Client: The target is a cytochrome b5 heme-binding domain-containing protein from unclassified Klosneuvirinae.

Target sequence: MKMRSFTLDEVKVHNGEKDCWIVIRDFVYDVTEFLELHPGGKEVLLKCGGTDCTGEFEEIMHSDAAEKLMEKYLVGRYSRLVVKEVEED

Starting nanobody: QVQLVESGGGSVQPGGSLRLSCVVSGYTVSDLLVGWFRQVPGKGLEWVSGIFGPVGDTYYADSVKGRFTISQDNAKNTVYLQMNSLKPEDTAMYYCAALPTGPGSSRSRIYWGKGTQVTVSS

A model of the two together, with the target as the first chain:
């Protein structure tokens, strides 16, 4: 089970139909295979590709089961640590 | 029980029109993201159109833009797909699918209808 942390630079390159990652809150999801099944169409997800689309997700997919569905696509954590790189102690 | 029931399919000549209906029961359509998909036997599903129930924003695949119009009628709890200028390539089984968007929804999965056949032939 991979629970890597990914930086923005690592996420942002995954922004196409053949390789699409999105960030929701603290997690990175590879939604490439979900693009074709999204009821609002793949363009909605592609606009989020390689970016943090937490706000868009929470406006459209508020349900617990939508979050459960997204667990299938989880690839890792999203690192925002540019500001918090030192967690002493 | 949440159900999606499609109707309105049939046979039509090229250039003709059909209107598909997706009647939703057990959930309020204005809290759903509803999409139409189609499938030719032996091929994968192809997304056709979608409507975001809370705001009414509409989305279309390039292959149907200008020919198909998705809409919803909240009083009838129904989503429609008006299909004009039909082509043989539009022949497929058409499915509606819905994803809840409302806050605190207890029904949190993609719901699918059983499909309605559209056949466009000369």
């Amino acid at each position: 089970m991979k629970m890597r942390s990914f930086t923005l630079d690592e996420v942002k390159v995954h922004n196409g139909e053949k390789d699409c990652w999105i960030v929701i809150r603290d997690f990175v999801y590879d939604v490439t295979e979900f693009l074709e099944l999204h009821p609002g169409g793949k363009e909605v997800l592609l606009k989020c590709g390689g970016t943090d689309c937490t706000g868009e997700f929470e406006e459209i997919m508020h349900s617990d089961a939508a979050e459960k569905l997204m667990e299938k696509y989880l690839v890792g954590r999203y690192s925002r640590l540019v500001v918090k790189e030192v967690e002493e102690d | 029980q949440v159900q999606l029931v499609e109707s309105g399919g049939g046979s039509v000549q090229p250039g003709g029109s059909l209107r598909l209906s997706c009647v939703v029961s057990g959930y309020t359509v204005s809290d759903l993201l509803v999409g139409w998909f189609r499938q030719v036997p032996g091929k994968g599903l192809e997304w056709v159109s979608g409507i975001f129930g809370p705001v009414g924003d509409t989305y279309y695949a390039d292959s149907v833009k200008g020919r198909f119009t998705i809409s919803q009628d909240n009083a009838k709890n129904t989503v429609y797909l008006q299909m004009n200028s039909l082509k043989p390539e539009d022949t497929a089984m058409y499915y509606c699918a819905a994803l809840p968007t409302g806050p605190g929804s207890s029904r949190s999965r993609i719901y699918w209808g059983k499909g309605t056949q559209v056949t466009v032939s000369s």

Consultant: Every structure and binding effect here is computed, not measured.

Client: Numbering each chain sequentially, what do binder mutations F52Y in CDR2 and S108P in CDR3 do?

Consultant: The start has no reliable pose, so neither old residue has known partners. The pair ranks higher and becomes the reference. Y52 rests on target I60 and hydrogen-bonds to its backbone, while P108 meets target A65, K68 and L69. The added hydroxyl or a stiffer loop could be responsible.

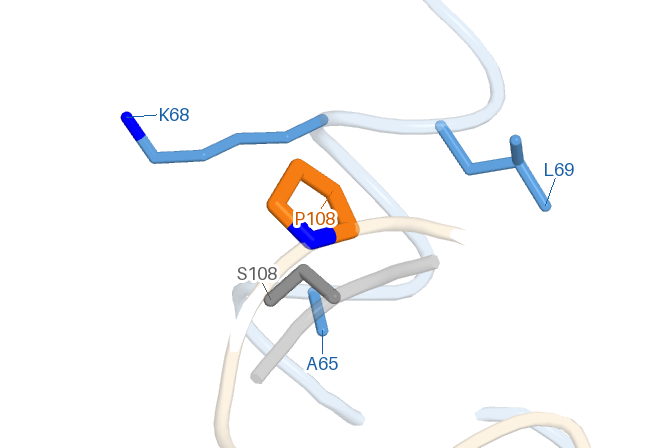
S108P by target A65, K68 and L69, with the old binder overlaid on the new pose: old side chain gray, new orange, target blue. Here and below, any dashes link polar atoms that lie close in one sampled model; a bond that most other predictions lack is treated as absent in the text.

Client: What about L32A and L33I in CDR1, with I110V in CDR3?

Consultant: L32 has no steady partner, L33 lies on target H38, P39 and G40, and I110 on target F34 and L37. This round ranks lower. The pose becomes uncertain, and no single mutation can be blamed.

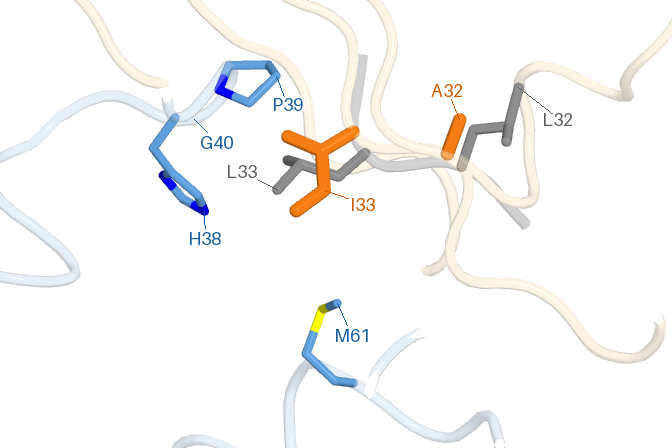
L33I and L32A near target H38, P39 and G40.

Client: And L99Q, T101S and P103G, all in CDR3?

Consultant: L99 sits against target P39, M61 and L69. T101 hydrogen-bonds through its backbone to target S63, which P103 grazes. The variant ranks far lower, with no dependable pose. Polar glutamine may suit that hydrophobic patch poorly.

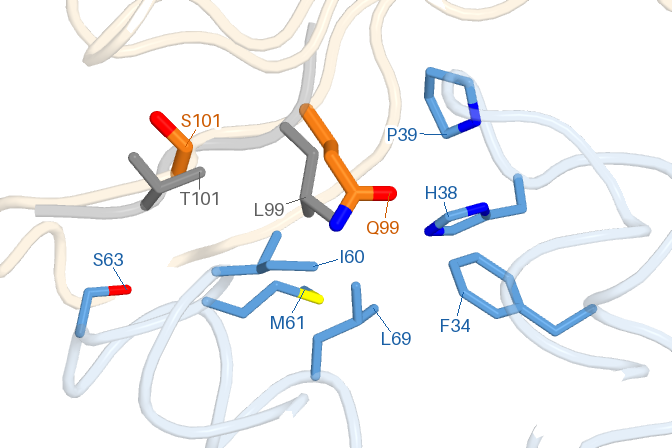
L99Q and T101S near target P39, M61, S63 and L69.

Client: How does L33I fare with Y59F and G102F?

Consultant: L33 covers target H38 through G40, Y59 in CDR2 touches target V44, and G102 in CDR3 brushes target S63. Together they rank lower. No clear pose emerges to show why.

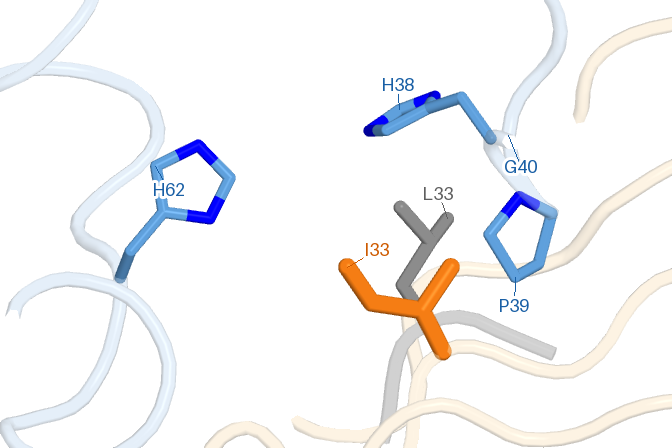
L33I near target H38, P39 and G40.

Client: And L33I with P103G and R109E?

Consultant: L33 has those same partners, P103 skims target S63, and R109 in CDR3 has no steady contact. This set ranks higher and is carried forward. I33 meets target P39 and I60, G103 grazes target H62, and E109 stays free. Binder Y52 trades its hydrogen bond for packing on target H38, G40 and V44, while binder W47 stops packing on target P39. L33I's effect may depend on its companions.

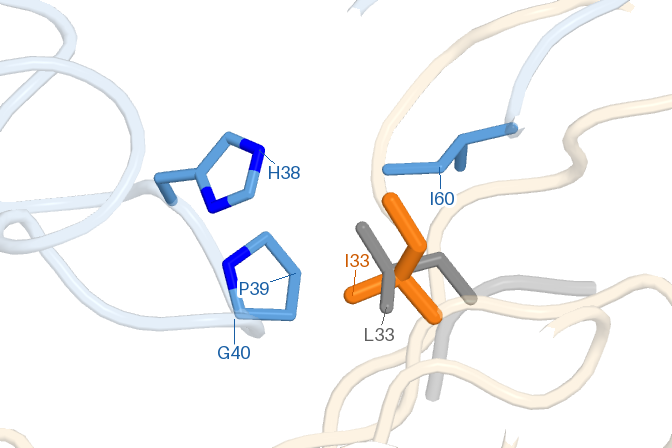
L33I near target P39 and I60.

Client: What happens with Y52D and G103Q?

Consultant: Y52 spans target H38, G40, V44 and I60, while G103 just reaches target H62. The result ranks lower. Q103 settles against H62, but D52 only brushes I60, so losing the aromatic surface probably costs more than glutamine adds.

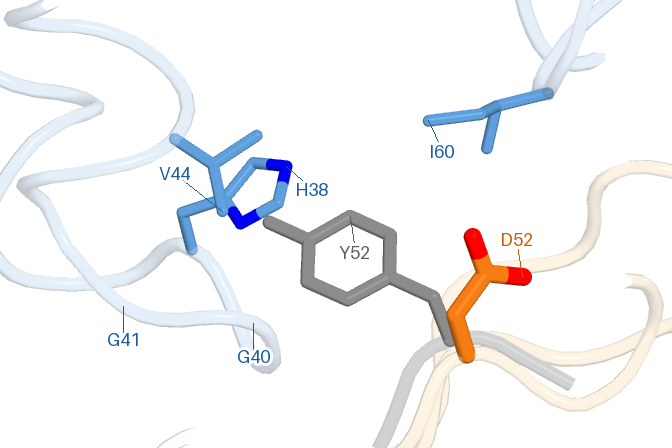
Y52D near target H38, G40, V44 and I60.

Client: How about G35Y in CDR1, with T101L?

Consultant: G35 grazes target P39. T101 lies on target I60 and M61 and shares a backbone hydrogen bond with target H62. These rank far lower, leaving no trustworthy pose. Either larger side chain may crowd the interface.

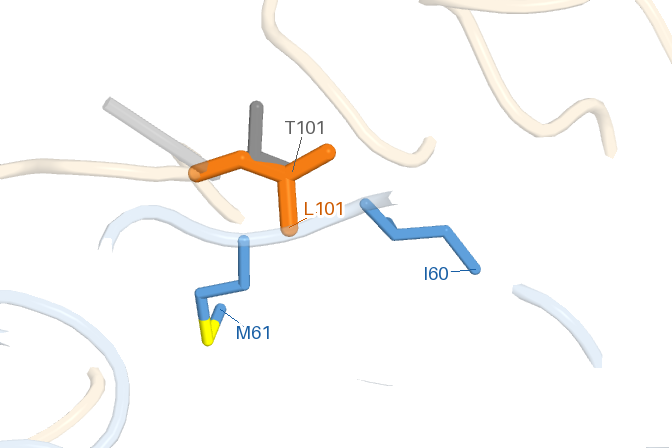
T101L overlaid on the earlier pose, near target I60 and M61.

Client: What of I33V, Y52R and G103S?

Consultant: I33 touches target P39 and I60, Y52 covers target H38, G40, V44 and I60, and G103 skims target H62. The trio ranks far lower. V33 keeps only P39 and S103 has no steady partner. R52 forms a salt bridge with target E59, and binder W47 regains P39, but these apparently cannot replace the packing around I60.

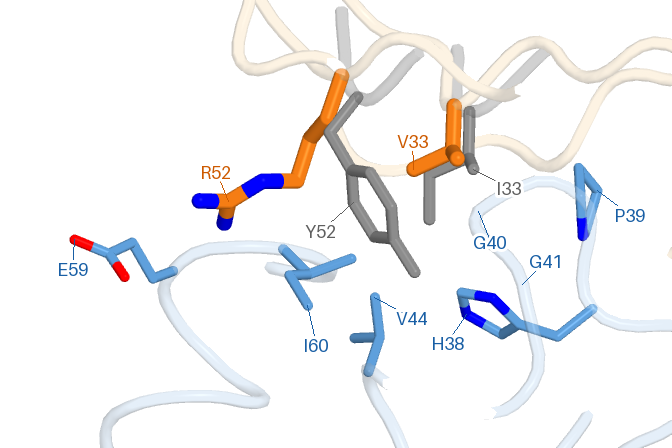
Y52R and I33V near target P39, E59 and I60.

Client: And G53T in CDR2, with P108S and E109R?

Consultant: Only P108 has steady partners, target A65, K68 and L69. The design ranks far lower and its pose is unresolved. Serine plausibly offers that helix too little nonpolar surface.

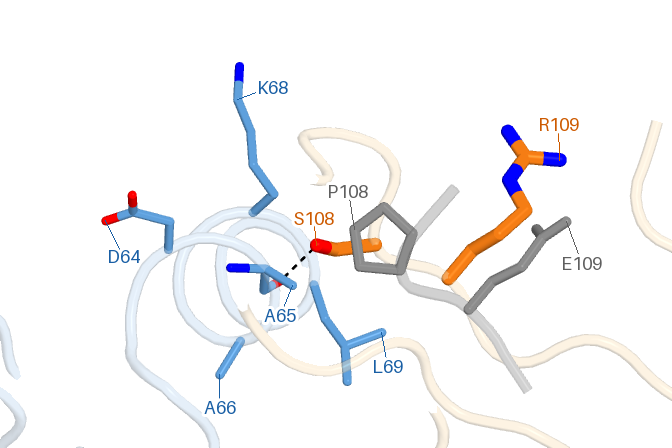
P108S and E109R near target A65, K68 and L69.

Client: What do D31N, S106T and I110V do?

Consultant: D31 in CDR1 and S106 in CDR3 make no lasting contact, while I110 meets target F34, L37 and P39. This combination ranks higher, giving a new reference. V110 keeps F34 and P39, and N31 and T106 remain free. The contacts don't explain the gain.

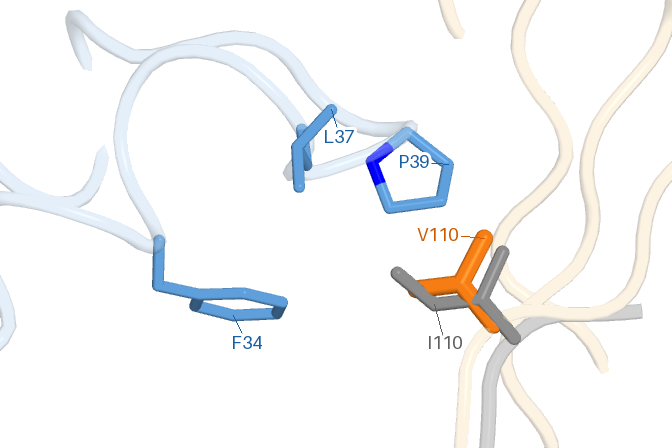
I110V near target F34, L37 and P39.

Client: How do I33L, Y52F and P108T compare?

Consultant: I33 touches target P39 and I60. Y52 rests on target G40, V44 and I60, hydrogen-bonding to G40's backbone. P108 meets target A65, K68 and L69. The variant ranks far lower. L33 shifts to target H38 through G40, F52 keeps only I60, and T108 keeps K68 while adding a backbone hydrogen bond to target K72. Binder T101 loses target I60 and M61, and binder V110 loses P39, suggesting a broadly loosened fit.

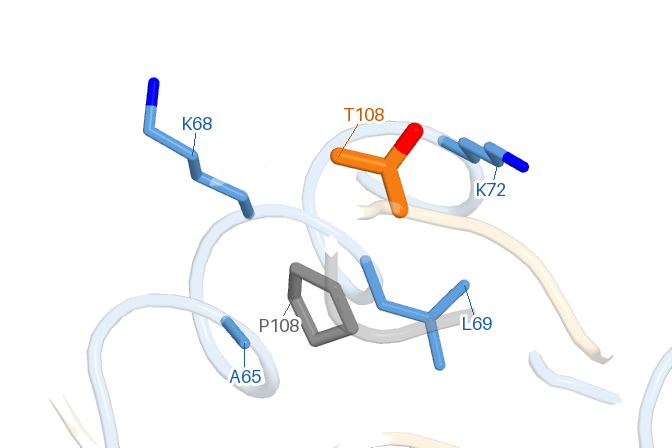
P108T near target A65, K68, L69 and K72.

Client: What about A97H and L99K in CDR3?

Consultant: A97 brushes target P39, and L99 lies against both it and target L69. They rank far lower, without a credible pose. Burying lysine's charge there is probably costly, though histidine may also crowd P39.

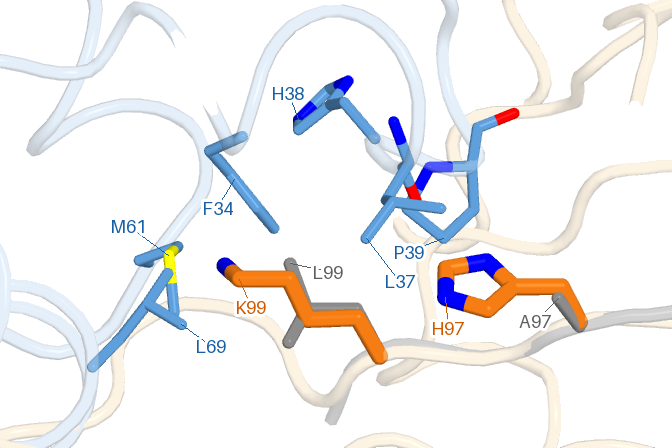
L99K and A97H overlaid on the earlier pose, near target P39 and L69.

Client: And G35E with G102P?

Consultant: G35 skims target P39, and G102 skims target H62 and A65. This pair ranks far lower, with no settled pose. As with tyrosine, position 35 may lack room, or proline may distort CDR3.

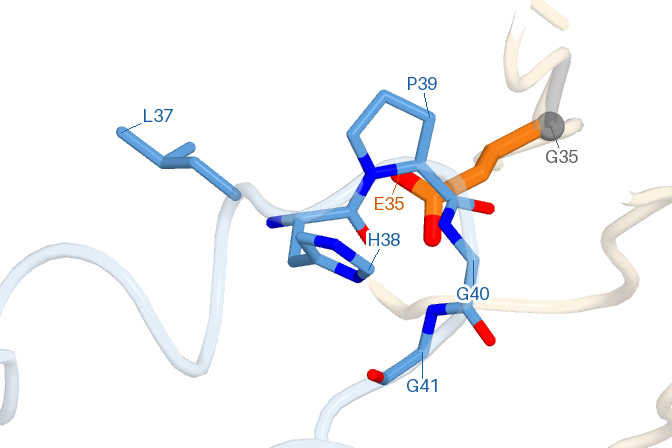
G35E overlaid on the earlier pose, near target H38, P39 and G40.

Client: What comes of G102T and R107I?

Consultant: G102 lightly touches target H62 and A65, and R107 in CDR3 forms a salt bridge with target E71. The ranking is about level, so the reference stays. T102 leans on H62 and I107 has no steady partner. The bridge seems dispensable, unless threonine offsets its loss.

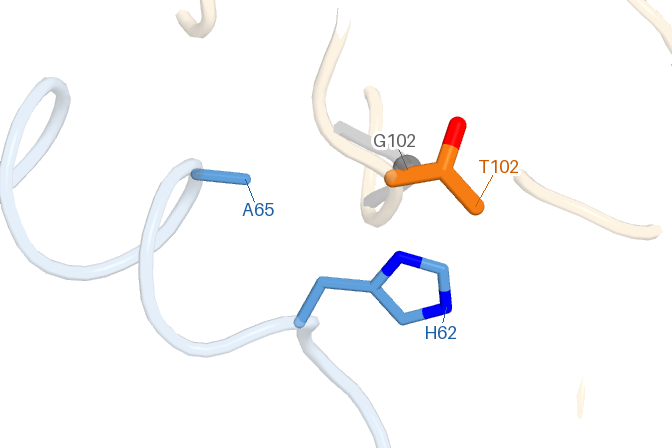
G102T near target H62 and A65.

Client: And R107I with I33W and G103Y?

Consultant: R107 pairs with target E71, I33 touches target P39 and I60, and G103 grazes target H62, D64 and A65. This round ranks far lower. W33 adds target H38, G40 and V44, but Y103 and I107 find no partners. Binder Y52 swaps packing on G40 for a hydrogen bond to I60, and binder T101 slips off target I60 and M61. The added bulk may displace CDR3.

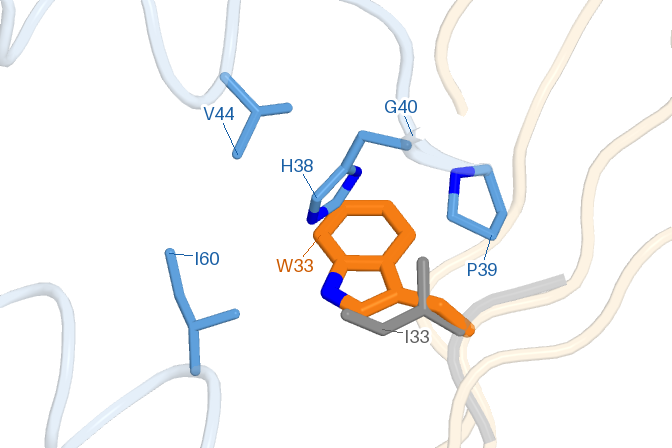
I33W near target H38, P39, G40, V44 and I60.

Client: How do L32A and G53T do together?

Consultant: Neither L32 nor G53 touches the target steadily. The pair ranks higher and is kept as the reference. The new residues also stay free, while binder Y52 gives up packing on target G40 and hydrogen-bonds to the backbone of target I60. Both mutations appeared in lower-ranking sets, so any benefit, perhaps through loop shape, seems to depend on context.

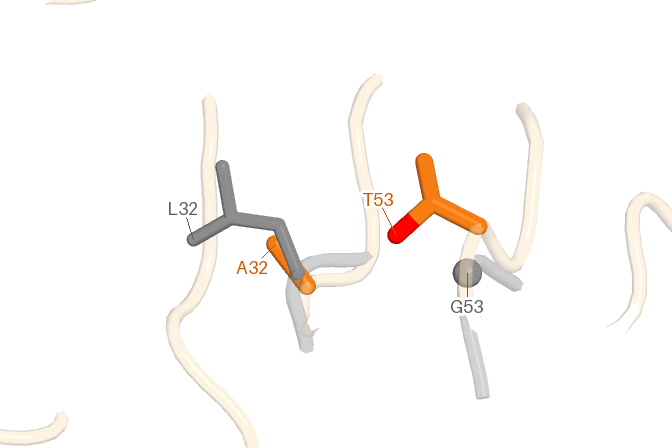
L32A and G53T, with no target residue close enough to draw.

Client: What about G103V, P108S and V110R?

Consultant: G103 brushes target H62 and D64, P108 meets target A65, K68 and L69, and V110 sits on target F34 and P39. These rank far lower, and no firm pose remains. Making two nonpolar contact residues polar or charged is a likely cause.

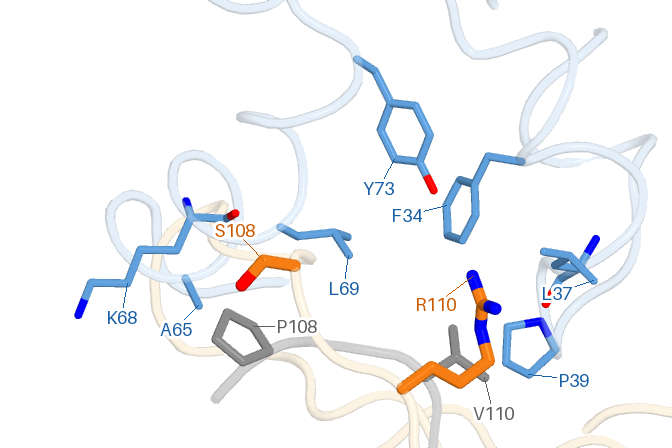
V110R and P108S overlaid on the earlier pose, near target F34, P39, A65 and L69.

Client: And G50L in CDR2, with T101P and P108S?

Consultant: G50 grazes target P39, T101 touches target M61 and bonds to target H62's backbone, and P108 rests on target A65, K68 and L69. The set ranks far lower, its pose undetermined. Proline cannot donate a backbone hydrogen bond, which may matter at 101, though either other mutation could also hurt.

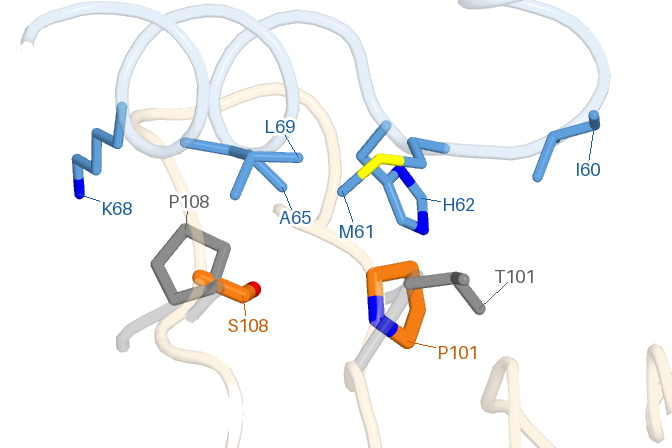
P108S and T101P overlaid on the earlier pose, near target M61, H62, A65 and L69.

Client: What do I33F, G102S and P108V give?

Consultant: I33 touches target P39, G102 skims target H62 and A65, and P108 meets target A65, K68 and L69. The rank is essentially unchanged, and the reference stands. F33 moves onto target H38, G40, V44 and I60, S102 leans on H62, and V108 keeps proline's partners. Binder A97 and L99 gain target P39 and H38, respectively. Position 108 seems to need compact nonpolar packing more than proline itself.

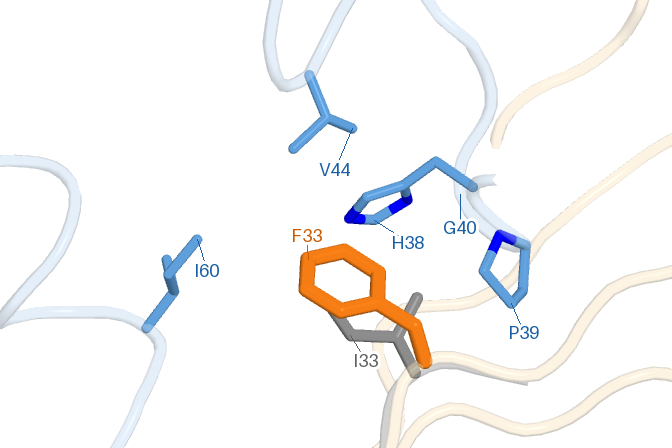
I33F near target H38, P39, G40, V44 and I60.

Client: Which design is best overall?

Consultant: The reference carrying D31N, L32A, L33I, F52Y, G53T, P103G, S106T, S108P, R109E and I110V. It ranks far higher than the start, with a confidently predicted interface.

Its sequence: QVQLVESGGGSVQPGGSLRLSCVVSGYTVSNAIVGWFRQVPGKGLEWVSGIYTPVGDTYYADSVKGRFTISQDNAKNTVYLQMNSLKPEDTAMYYCAALPTGGGSTRPEVYWGKGTQVTVSS

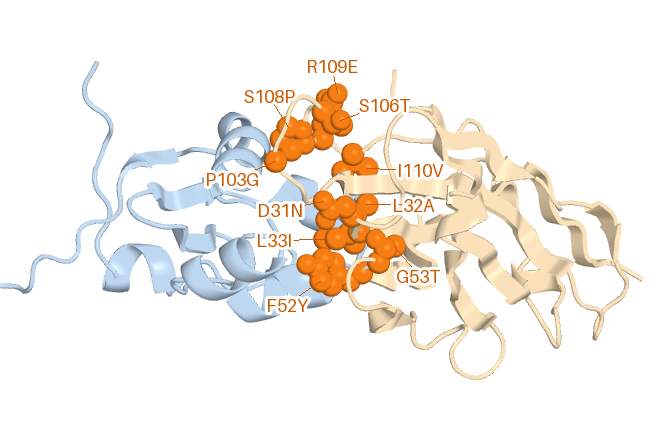
The final complex, target pale blue and binder pale orange, with side chains that differ from the start as orange spheres.

Client: So what does this target want from a binder?

Consultant: The predictions favor a nonpolar pocket around target P39, built from binder I33, L99, V110 and framework F37. Framework W47 hydrogen-bonds to P39's backbone, binder F37 and W112 cover target L37, and V110 also reaches target F34.

Along the target's I60 to H62 stretch, they favor tyrosine at binder 52 and threonine at 101, each combining packing with a hydrogen bond to target backbone. The helix bearing target A65, K68 and L69 suits proline or valine at binder 108.

Mutations always came in groups, so individual lessons are inferences. Still, the predictions disfavor charge at binder 52, 99 or 110, polar residues at 108, replacing T101, and bulk at 35, 50 or 97 beside target P39. Extra contacts or a salt bridge alone do not promise a higher rank.